# Mutations in an antibody Fv against a DUF4314 protein

The target was a DUF4314 domain-containing protein from Lachnospiraceae.

Target sequence (residues cited without a prefix): MSHPIDKKAVYTARYPKGTIIELVEPLEDPYAPKPVGSRFKVDCVDDALQLQGGWLPPQSGSIAVIIEKDKFKIVS

Starting Fv (heavy chain H: and light chain L:, each numbered sequentially): VH: QITLKESGPTLVKPTQTLTLTCTFSGFSFRQPSIRISWIRQPPGKALEWLALIDTDDNKFNNPSLKSRLTVTKDTSKNQVVLTMTNMDPVDTATYYCARFNRLFGFPYWGQGTLVTVSS VL: DIQMTQSPSSLSTSVGDRVTITCRASQGISKYLAWYQQKPGKAPKLLIYEASSLWSGVASRFSGSGSGTDFTFTISSLQPEDVATYFCQQYKSANQTFGQGTKLEIK

The two are predicted to dock like this:
Amino acid sequence: MSHPIDKKAVYTARYPKGTIIELVEPLEDPYAPKPVGSRFKVDCVDDALQLQGGWLPPQSGSIAVIIEKDKFKIVS
Amino acid sequence: QITLKESGPTLVKPTQTLTLTCTFSGFSFRQPSIRISWIRQPPGKALEWLALIDTDDNKFNNPSLKSRLTVTKDTSKNQVVLTMTNMDPVDTATYYCARFNRLFGFPYWGQGTLVTVSS
Amino acid sequence: DIQMTQSPSSLSTSVGDRVTITCRASQGISKYLAWYQQKPGKAPKLLIYEASSLWSGVASRFSGSGSGTDFTFTISSLQPEDVATYFCQQYKSANQTFGQGTKLEIK
Repeated sequence: MSHPIDKKAVYTARYPKGTIIELVEPLEDPYAPKPVGSRFKVDCVDDALQLQGGWLPPQSGSIAVIIEKDKFKIVS
Repeated sequence: QITLKESGPTLVKPTQTLTLTCTFSGFSFRQPSIRISWIRQPPGKALEWLALIDTDDNKFNNPSLKSRLTVTKDTSKNQVVLTMTNMDPVDTATYYCARFNRLFGFPYWGQGTLVTVSS
Repeated sequence: DIQMTQSPSSLSTSVGDRVTITCRASQGISKYLAWYQQKPGKAPKLLIYEASSLWSGVASRFSGSGSGTDFTFTISSLQPEDVATYFCQQYKSANQTFGQGTKLEIK
């Protein structure tokens, strides 16, 4: 018998606090869209498999990145 | 466990101002990416989105009601407050607060509160 | 504003039957469409998000399909507890809008 993969644990190891990611496609949101190249500093991975944290200038705000839907790369 | 609950008057007279409070638990506005919306439903009719406020204090109102609506939050009390001016009998509805997510829509709703506008 | 036109407005059918409800958006909304169930005196309950994805704890007899402007909600085999009103909702735009609902009954 095998255990289900703990995706939150896997993503937390991949995106630890302080990781900077950059969007490679726009983040679509009706209220706070983010263009390609927007950078985000990770604080944690939540139970919904989102990156919680904050957007770096010139962007602002805290809209979460959805790990399994948004398209991004690690830049540092 | 995530919960939301609406409170306020159940009967208001025409021209009065309605103030409703949404009190929630299981999350807070100290967390990033939190969005709370007000939605109403007249008896037997469709849901109508009213307003939204987020963690970053951005506020959005339904344009058909924009001048009548004010939404505010109190982070320390886990509350969002809706104020709606110049109430009319057509505003009789059940008023809900609900948590919005750009992926899921509205997964969490309060139980709703019926507000009747009558002389 | 994006108008959501839902049909039929009501439907009466038998336990075990396949139920189909449609929703049309007045302009393209990609996949940003949700389906809700509402029983009398209760708040709406999310069933389907992003047009076709099943929300947590929702029975597999519920499904959704479509993108752009034309969307379909299906109950594969109607159960007695499925008596309710069903709504679509777009969340592509900031001014979110709901369909007028389909009242589902068992005859």

All structures and effects on binding described here were predicted by computation, and none was measured in an experiment.

## Round 1: H:Arg102 to Asn

Mutating H:Arg102 to Asn in CDR-H3 made the modelled interface deteriorate sharply. The arginine had lain against target residues Leu27, Asp29, Ile63 and Ile66, hydrogen-bonded to the Ala64 backbone and formed a salt bridge with Asp70. Asparagine reached only Asp29, through packing and a hydrogen bond. The site probably needed arginine's length and positive charge. The starting design remained the reference, the best design so far.

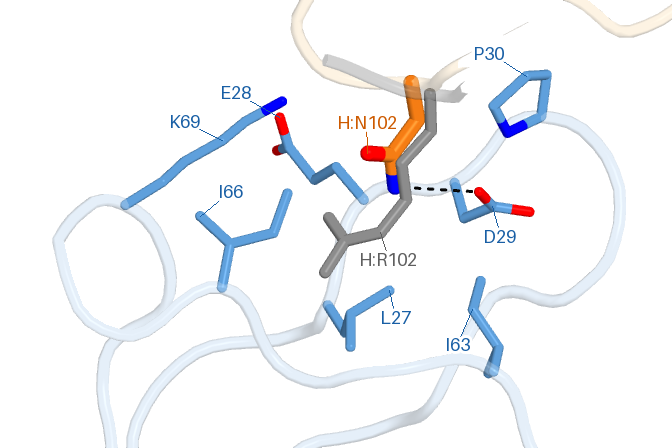
H:Arg102 to Asn, with the old side chain in gray, the new one in orange and target residues including Leu27, Asp29, Ile63 and Ile66 in blue. Here and below, any dashes link polar atoms that lie close in one sampled model; the text follows the consensus of the predictions, so the two can differ.

## Round 2: L:Ser93 to Thr

With L:Ser93 changed to Thr in CDR-L3, the modelled interface held about level. Both side chains only grazed the target's Pro30, so the added methyl group apparently had little to rest on. The mutation was not kept.

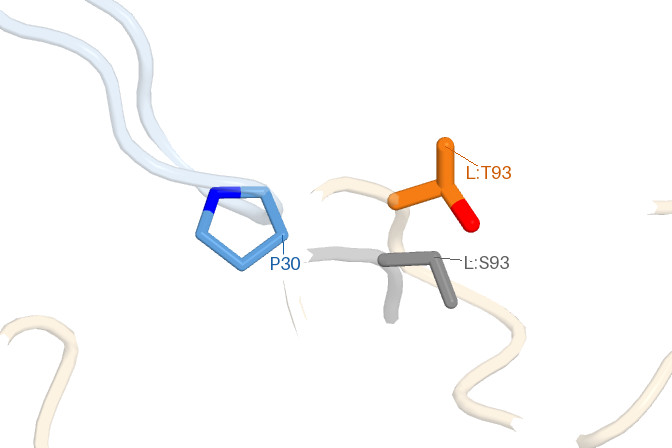
L:Ser93 to Thr beside target Pro30.

## Round 3: H:Arg102 to Val, L:Ser93 to Lys and L:Gln96 to Met

This round combined H:Arg102 to Val with two CDR-L3 mutations, L:Ser93 to Lys and L:Gln96 to Met, and the modelled interface deteriorated. Valine gave up the arginine's salt bridge, hydrogen bond and packing for glancing contacts. L:Lys93 skimmed Pro30 as serine had, while L:Met96 replaced a hydrogen bond to the target's Tyr31 with packing. Nearby, L:Tyr32 stopped packing against Glu28 and engaged Lys69, which lost its contact with H:Leu103.

Removing the arginine was a plausible cause given round 1, but the three effects could not be separated. The reference stood.

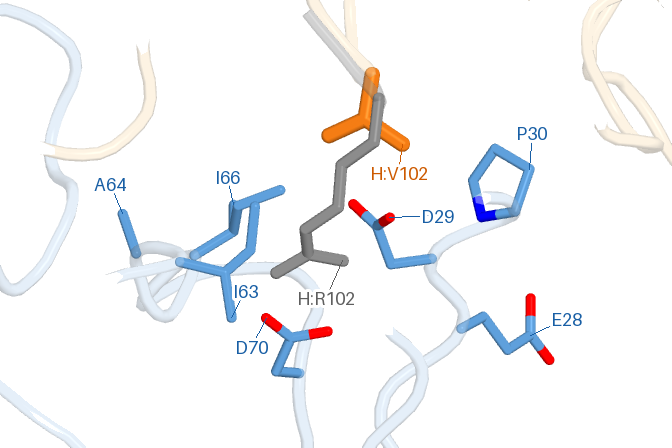
H:Arg102 to Val among target residues including Asp29, Ala64, Ile66 and Asp70.

## Round 4: H:Asn101 to Asp

The modelled interface improved when H:Asn101 in CDR-H3 became Asp. Both residues made only marginal contact with the target's Gln50, so the contacts did not explain the gain. Because the two side chains have nearly the same shape, the new negative charge may have altered local electrostatics or the loop's conformation. This design became the reference.

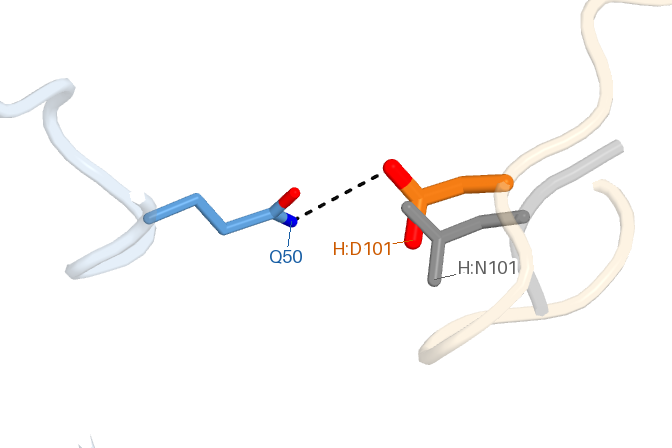
H:Asn101 to Asp near target Gln50.

## Round 5: L:Ser93 to Thr

L:Ser93 to Thr, now alongside H:Asp101, left the modelled interface essentially unchanged. Either small hydroxyl side chain sat at the fringe of Pro30, and serine was retained.

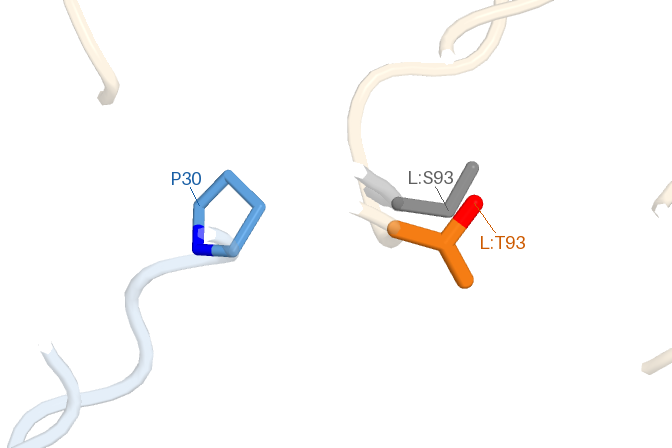
L:Ser93 to Thr with the target's Pro30.

## Round 6: H:Phe60 to Leu, H:Leu103 to Val and L:Tyr32 to His

H:Phe60 to Leu in CDR-H2, H:Leu103 to Val in CDR-H3 and L:Tyr32 to His in CDR-L1 together caused a large deterioration of the modelled interface. H:Leu60 still rested against the target's Tyr31, and L:His32 preserved the hydrogen bond to Glu28. The shorter H:Val103, however, only brushed Ile66, where leucine had packed. H:Arg102 also lost a hydrogen bond that it made to the Glu28 backbone in the reference.

Each mutation shrank a contacting side chain, which may have loosened the overall fit, but none could be singled out. All were discarded.

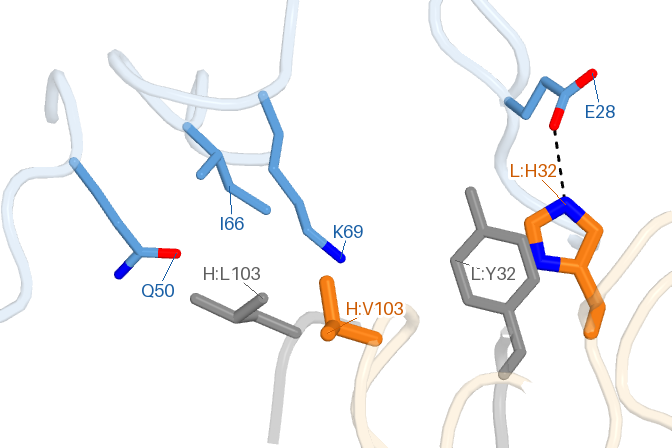
H:Leu103 to Val and L:Tyr32 to His with target Glu28, Gln50, Ile66 and Lys69.

## Round 7: L:Lys92 to Leu

After L:Lys92 in CDR-L3 was mutated to Leu, the modelled interface deteriorated. Lysine had lightly touched Glu28 and Pro30, whereas leucine brushed only Pro30, and the bond from H:Arg102 to the Glu28 backbone disappeared again. A positive charge near the acidic Glu28 may have been useful even without a steady salt bridge. The lysine stayed.

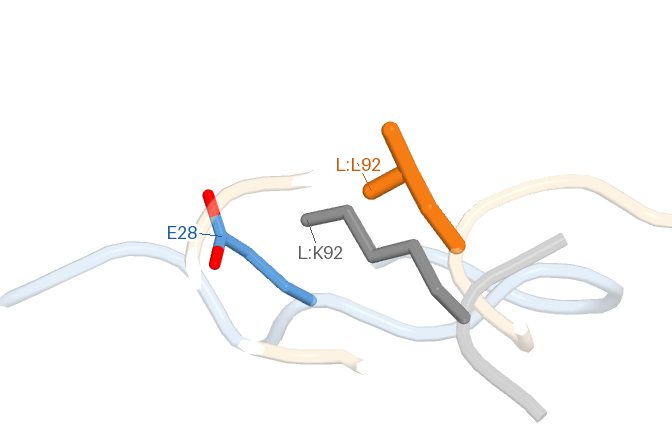
L:Lys92 to Leu near target Glu28.

## Round 8: H:Phe104 to Trp

Enlarging H:Phe104 to Trp in CDR-H3 made no appreciable difference to the modelled interface. Neither ring held a persistent contact with the target. The bond between H:Arg102 and the Glu28 backbone was lost here too, suggesting that its loss alone did not account for rounds 6 and 7. The reference kept phenylalanine.

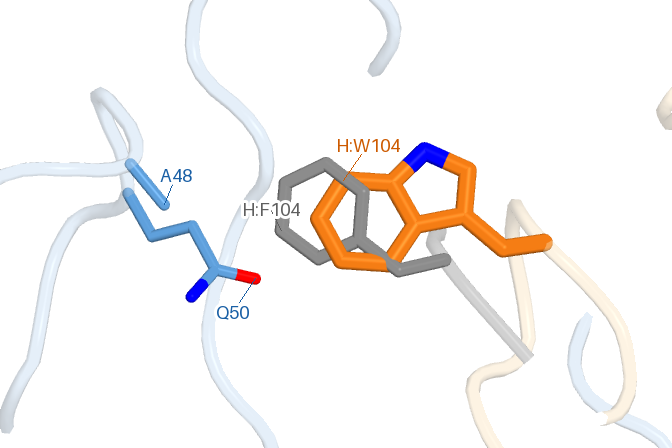
H:Phe104 to Trp with target Ala48 and Gln50.

## Round 9: H:Pro32 to Tyr

H:Pro32 to Tyr in CDR-H1 improved the modelled interface. Proline had packed against Gln52 alone, while the larger aromatic ring covered both Gln52 and Asp46, in the target's strands. Its neighbour H:Ser33 gained a hydrogen bond from its own backbone to Gln52 and lost one to the Ala64 backbone. Both H:Ser33 and H:Asp56 settled against Ser62, and H:Arg102 again let go of the Glu28 backbone.

The benefit could have come from the broader side chain, from releasing proline's constraint on the backbone, or from both. H:Tyr32 joined H:Asp101 in the reference.

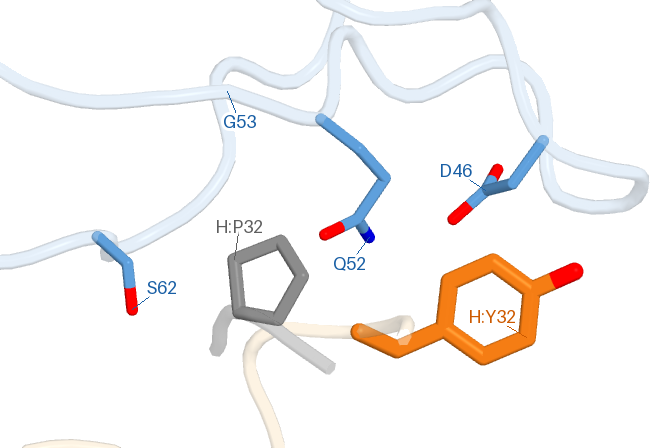
H:Pro32 to Tyr with target Asp46, Gln52, Gly53 and Ser62.

## Round 10: H:Arg102 to His

The modelled interface deteriorated severely on changing H:Arg102 to His. Histidine hydrogen-bonded to the Glu28 backbone and lay against Asp29 and Pro30, but gave up the arginine's contacts with Leu27, Ala64, Ile66 and Asp70. H:Arg35 also stopped packing against Tyr31. Like asparagine, the shorter and mostly neutral histidine seemed unable to span the site and pair with Asp70. Arginine was retained.

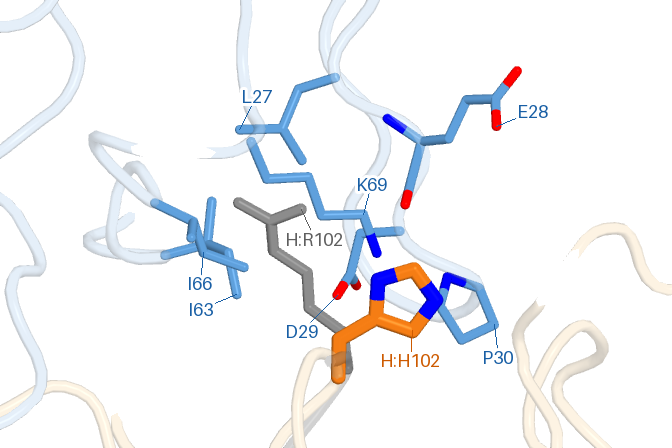
H:Arg102 to His among target residues including Leu27, Glu28, Asp29, Pro30 and Ile66.

## Round 11: H:Phe60 to Leu

Made on its own, H:Phe60 to Leu caused the modelled interface to deteriorate. Both residues packed against the target's Tyr31, so no lost contact explained the result. A flat aromatic ring may simply have matched the tyrosine better than a branched aliphatic group. The reference was unchanged.

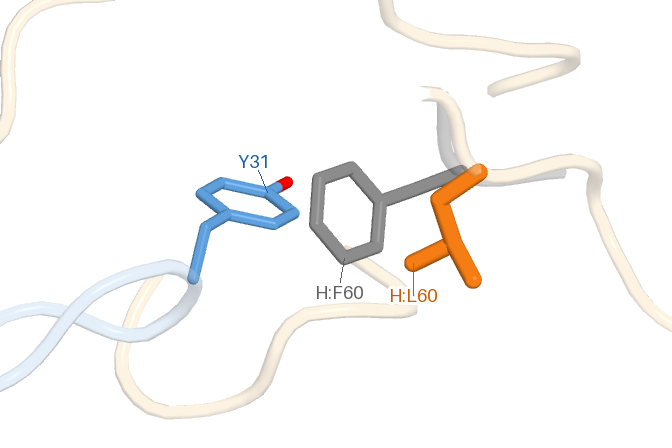
H:Phe60 to Leu beside target Tyr31.

## Round 12: L:Ser93 to Thr

In the reference carrying H:Tyr32, L:Ser93 to Thr neither improved the modelled interface nor noticeably harmed it. Contact with Pro30 remained faint, and the mutation was not carried forward.

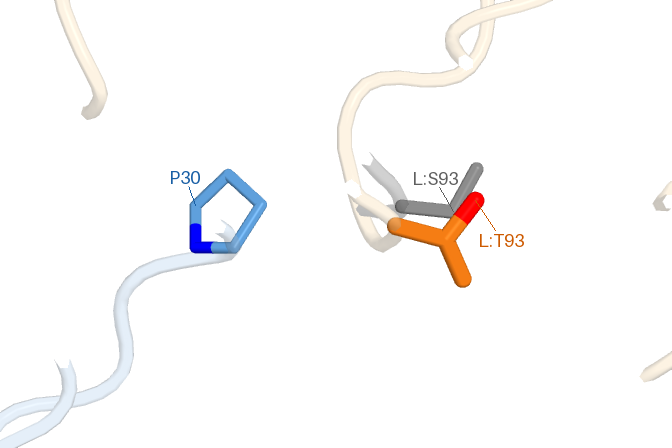
L:Ser93 to Thr next to Pro30 of the target.

## Round 13: H:Pro107 to Asp, L:Lys31 to Asn and L:Ser93 to Thr

When H:Pro107 to Asp in CDR-H3 and L:Lys31 to Asn in CDR-L1 accompanied L:Ser93 to Thr, the modelled interface improved. The first two positions had no stable contact with the target before or after, and L:Thr93 still only grazed Pro30. The gains appeared elsewhere: H:Ser33 hydrogen-bonded to Ser62, H:Arg102 packed against Ile63, and H:Phe104 met Ala48.

This suggested an indirect effect through loop shape or charge. Threonine's neutrality in earlier rounds pointed toward the other mutations or the combination, but neither of those mutations was tested alone. All three entered the reference.

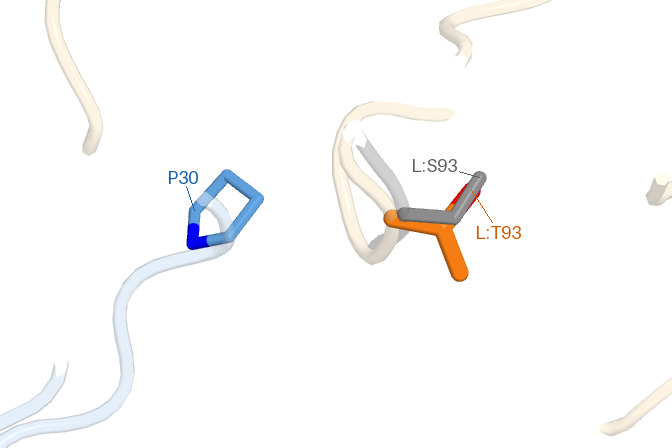
L:Ser93 to Thr shown with target Pro30.

## Round 14: L:Tyr32 to Ser

Trimming L:Tyr32 to Ser left the modelled interface about where it was. Serine made no lasting contact, so the tyrosine's hydrogen bond and packing with Glu28 vanished, and H:Phe100 also came away from Pro30. However, L:Lys92 formed a salt bridge with Glu28, which may have compensated and was consistent with round 7. The reference kept tyrosine.

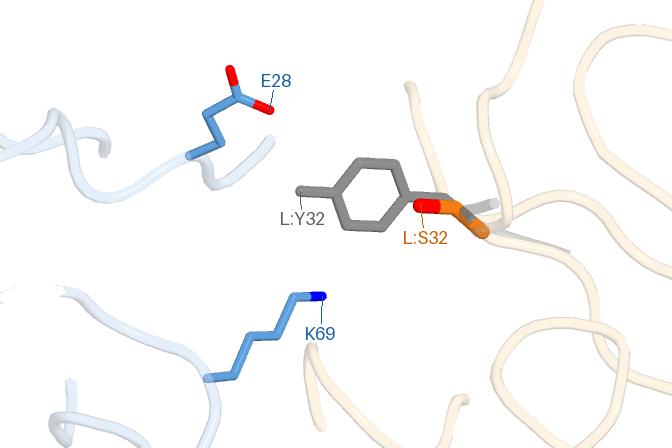
L:Tyr32 to Ser with target Glu28 and Lys69.

## Round 15: H:Tyr32 to Pro

Returning H:Tyr32 to Pro made the modelled interface deteriorate. Here both residues packed only against Gln52, and the differences lay at H:Ser33. It lost its backbone hydrogen bond to Gln52, rearranged its bonding with Ser62 and returned to Ala64. Together with round 9, this suggested that tyrosine helped by positioning its neighbour more than by covering Asp46. H:Tyr32 stayed.

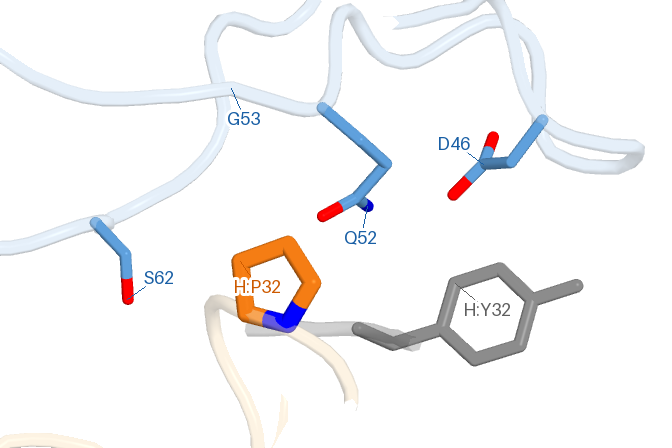
H:Tyr32 to Pro with target Asp46, Gln52, Gly53 and Ser62.

## Round 16: H:Arg35 to Asn

A deterioration of the modelled interface followed H:Arg35 to Asn in CDR-H1. Arginine had formed a salt bridge with Asp29 and lain against Tyr31. Asparagine did neither, presumably for lack of reach and charge. The bond from H:Ser33 to the Ser62 side chain and the packing of H:Arg102 against Ile63 were also lost, while L:Tyr32 shifted its packing from Glu28 to Lys69. The mutation was dropped.

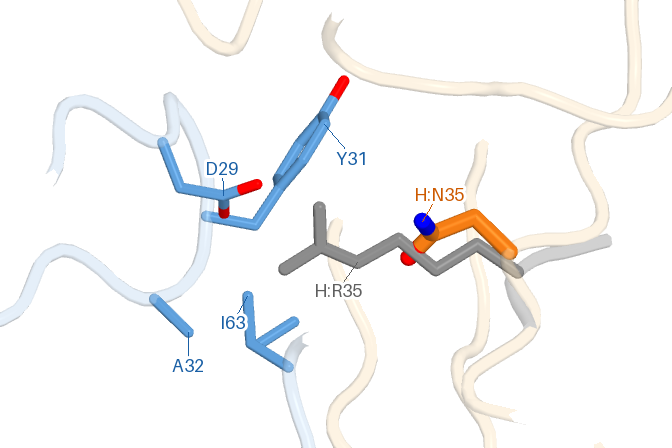
H:Arg35 to Asn with target Asp29, Tyr31, Ala32 and Ile63.

## Round 17: H:Gln31 to Leu

The modelled interface was much the same after H:Gln31 to Leu in CDR-H1. Glutamine had scarcely reached Gln52, and leucine found no regular partner, so this peripheral position seemed to contribute little. L:Tyr32 lost its packing against Glu28 without evident cost. The reference stood.

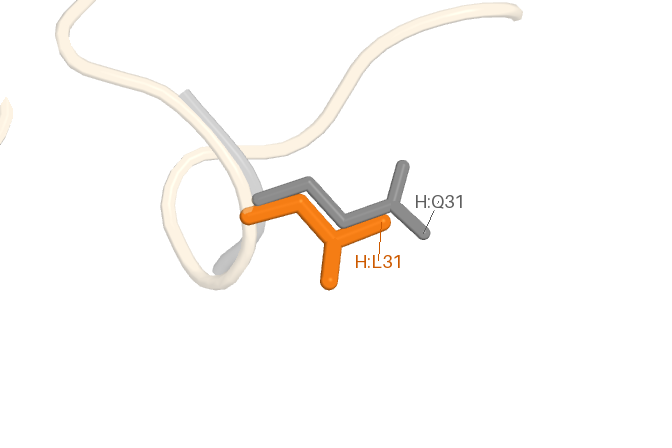
H:Gln31 to Leu, with no target residue close enough to be drawn.

## The resulting design

The best design was the reference set in round 13, carrying H:Pro32 to Tyr, H:Asn101 to Asp, H:Pro107 to Asp, L:Lys31 to Asn and L:Ser93 to Thr. Its modelled interface was greatly improved over the start and was predicted with confidence. In this model H:Asp101 hydrogen-bonded to Gln50, a possible clue to round 4.

Final sequence: VH: QITLKESGPTLVKPTQTLTLTCTFSGFSFRQYSIRISWIRQPPGKALEWLALIDTDDNKFNNPSLKSRLTVTKDTSKNQVVLTMTNMDPVDTATYYCARFDRLFGFDYWGQGTLVTVSS VL: DIQMTQSPSSLSTSVGDRVTITCRASQGISNYLAWYQQKPGKAPKLLIYEASSLWSGVASRFSGSGSGTDFTFTISSLQPEDVATYFCQQYKTANQTFGQGTKLEIK

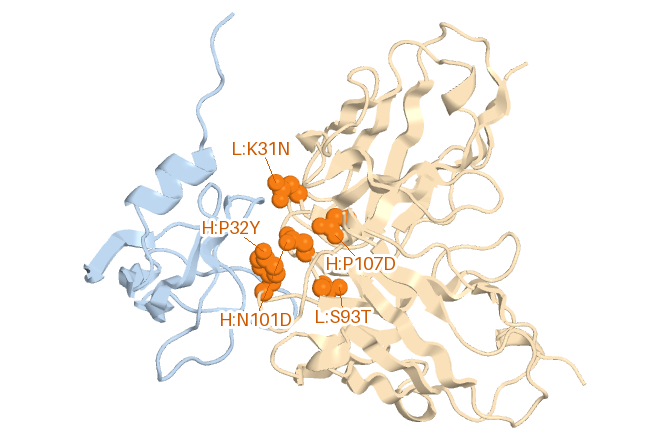
The whole final complex, with the target in pale blue, the binder in pale orange and side chains that differ from the start as orange spheres.

## What this target wanted from a binder

The predictions favored long, positively charged side chains facing the target's acidic loop residues. H:Arg102 was the clearest case, packing against Leu27, Ile63 and Ile66 while pairing with Asp70. H:Arg35 paired with Asp29, and lysine was preferred over leucine at L:92, near Glu28.

The target's Tyr31 was the other focus. H:Trp49, H:Leu52, H:Phe60, H:Phe100 and L:Ala94 surrounded it with aromatic and aliphatic surface, and L:Gln96 supplied a hydrogen bond. Of these, only H:Phe60 was mutated alone, and its ring was favored. The predictions also preferred tyrosine at H:32 against Gln52 and aspartate at H:101 near Gln50. The polar contacts of H:Ser33 and H:Asp56 with Ser62, and the salt bridge from L:Glu50 to Lys69, were present in the final model but never tested directly.

The single mutations tried at H:Gln31, H:Phe104, L:Tyr32 and L:Ser93 made little predicted difference. The models argued against proline at H:32, leucine at H:60 or L:92, asparagine at H:35 and, most strongly, a shorter, uncharged residue in place of H:Arg102.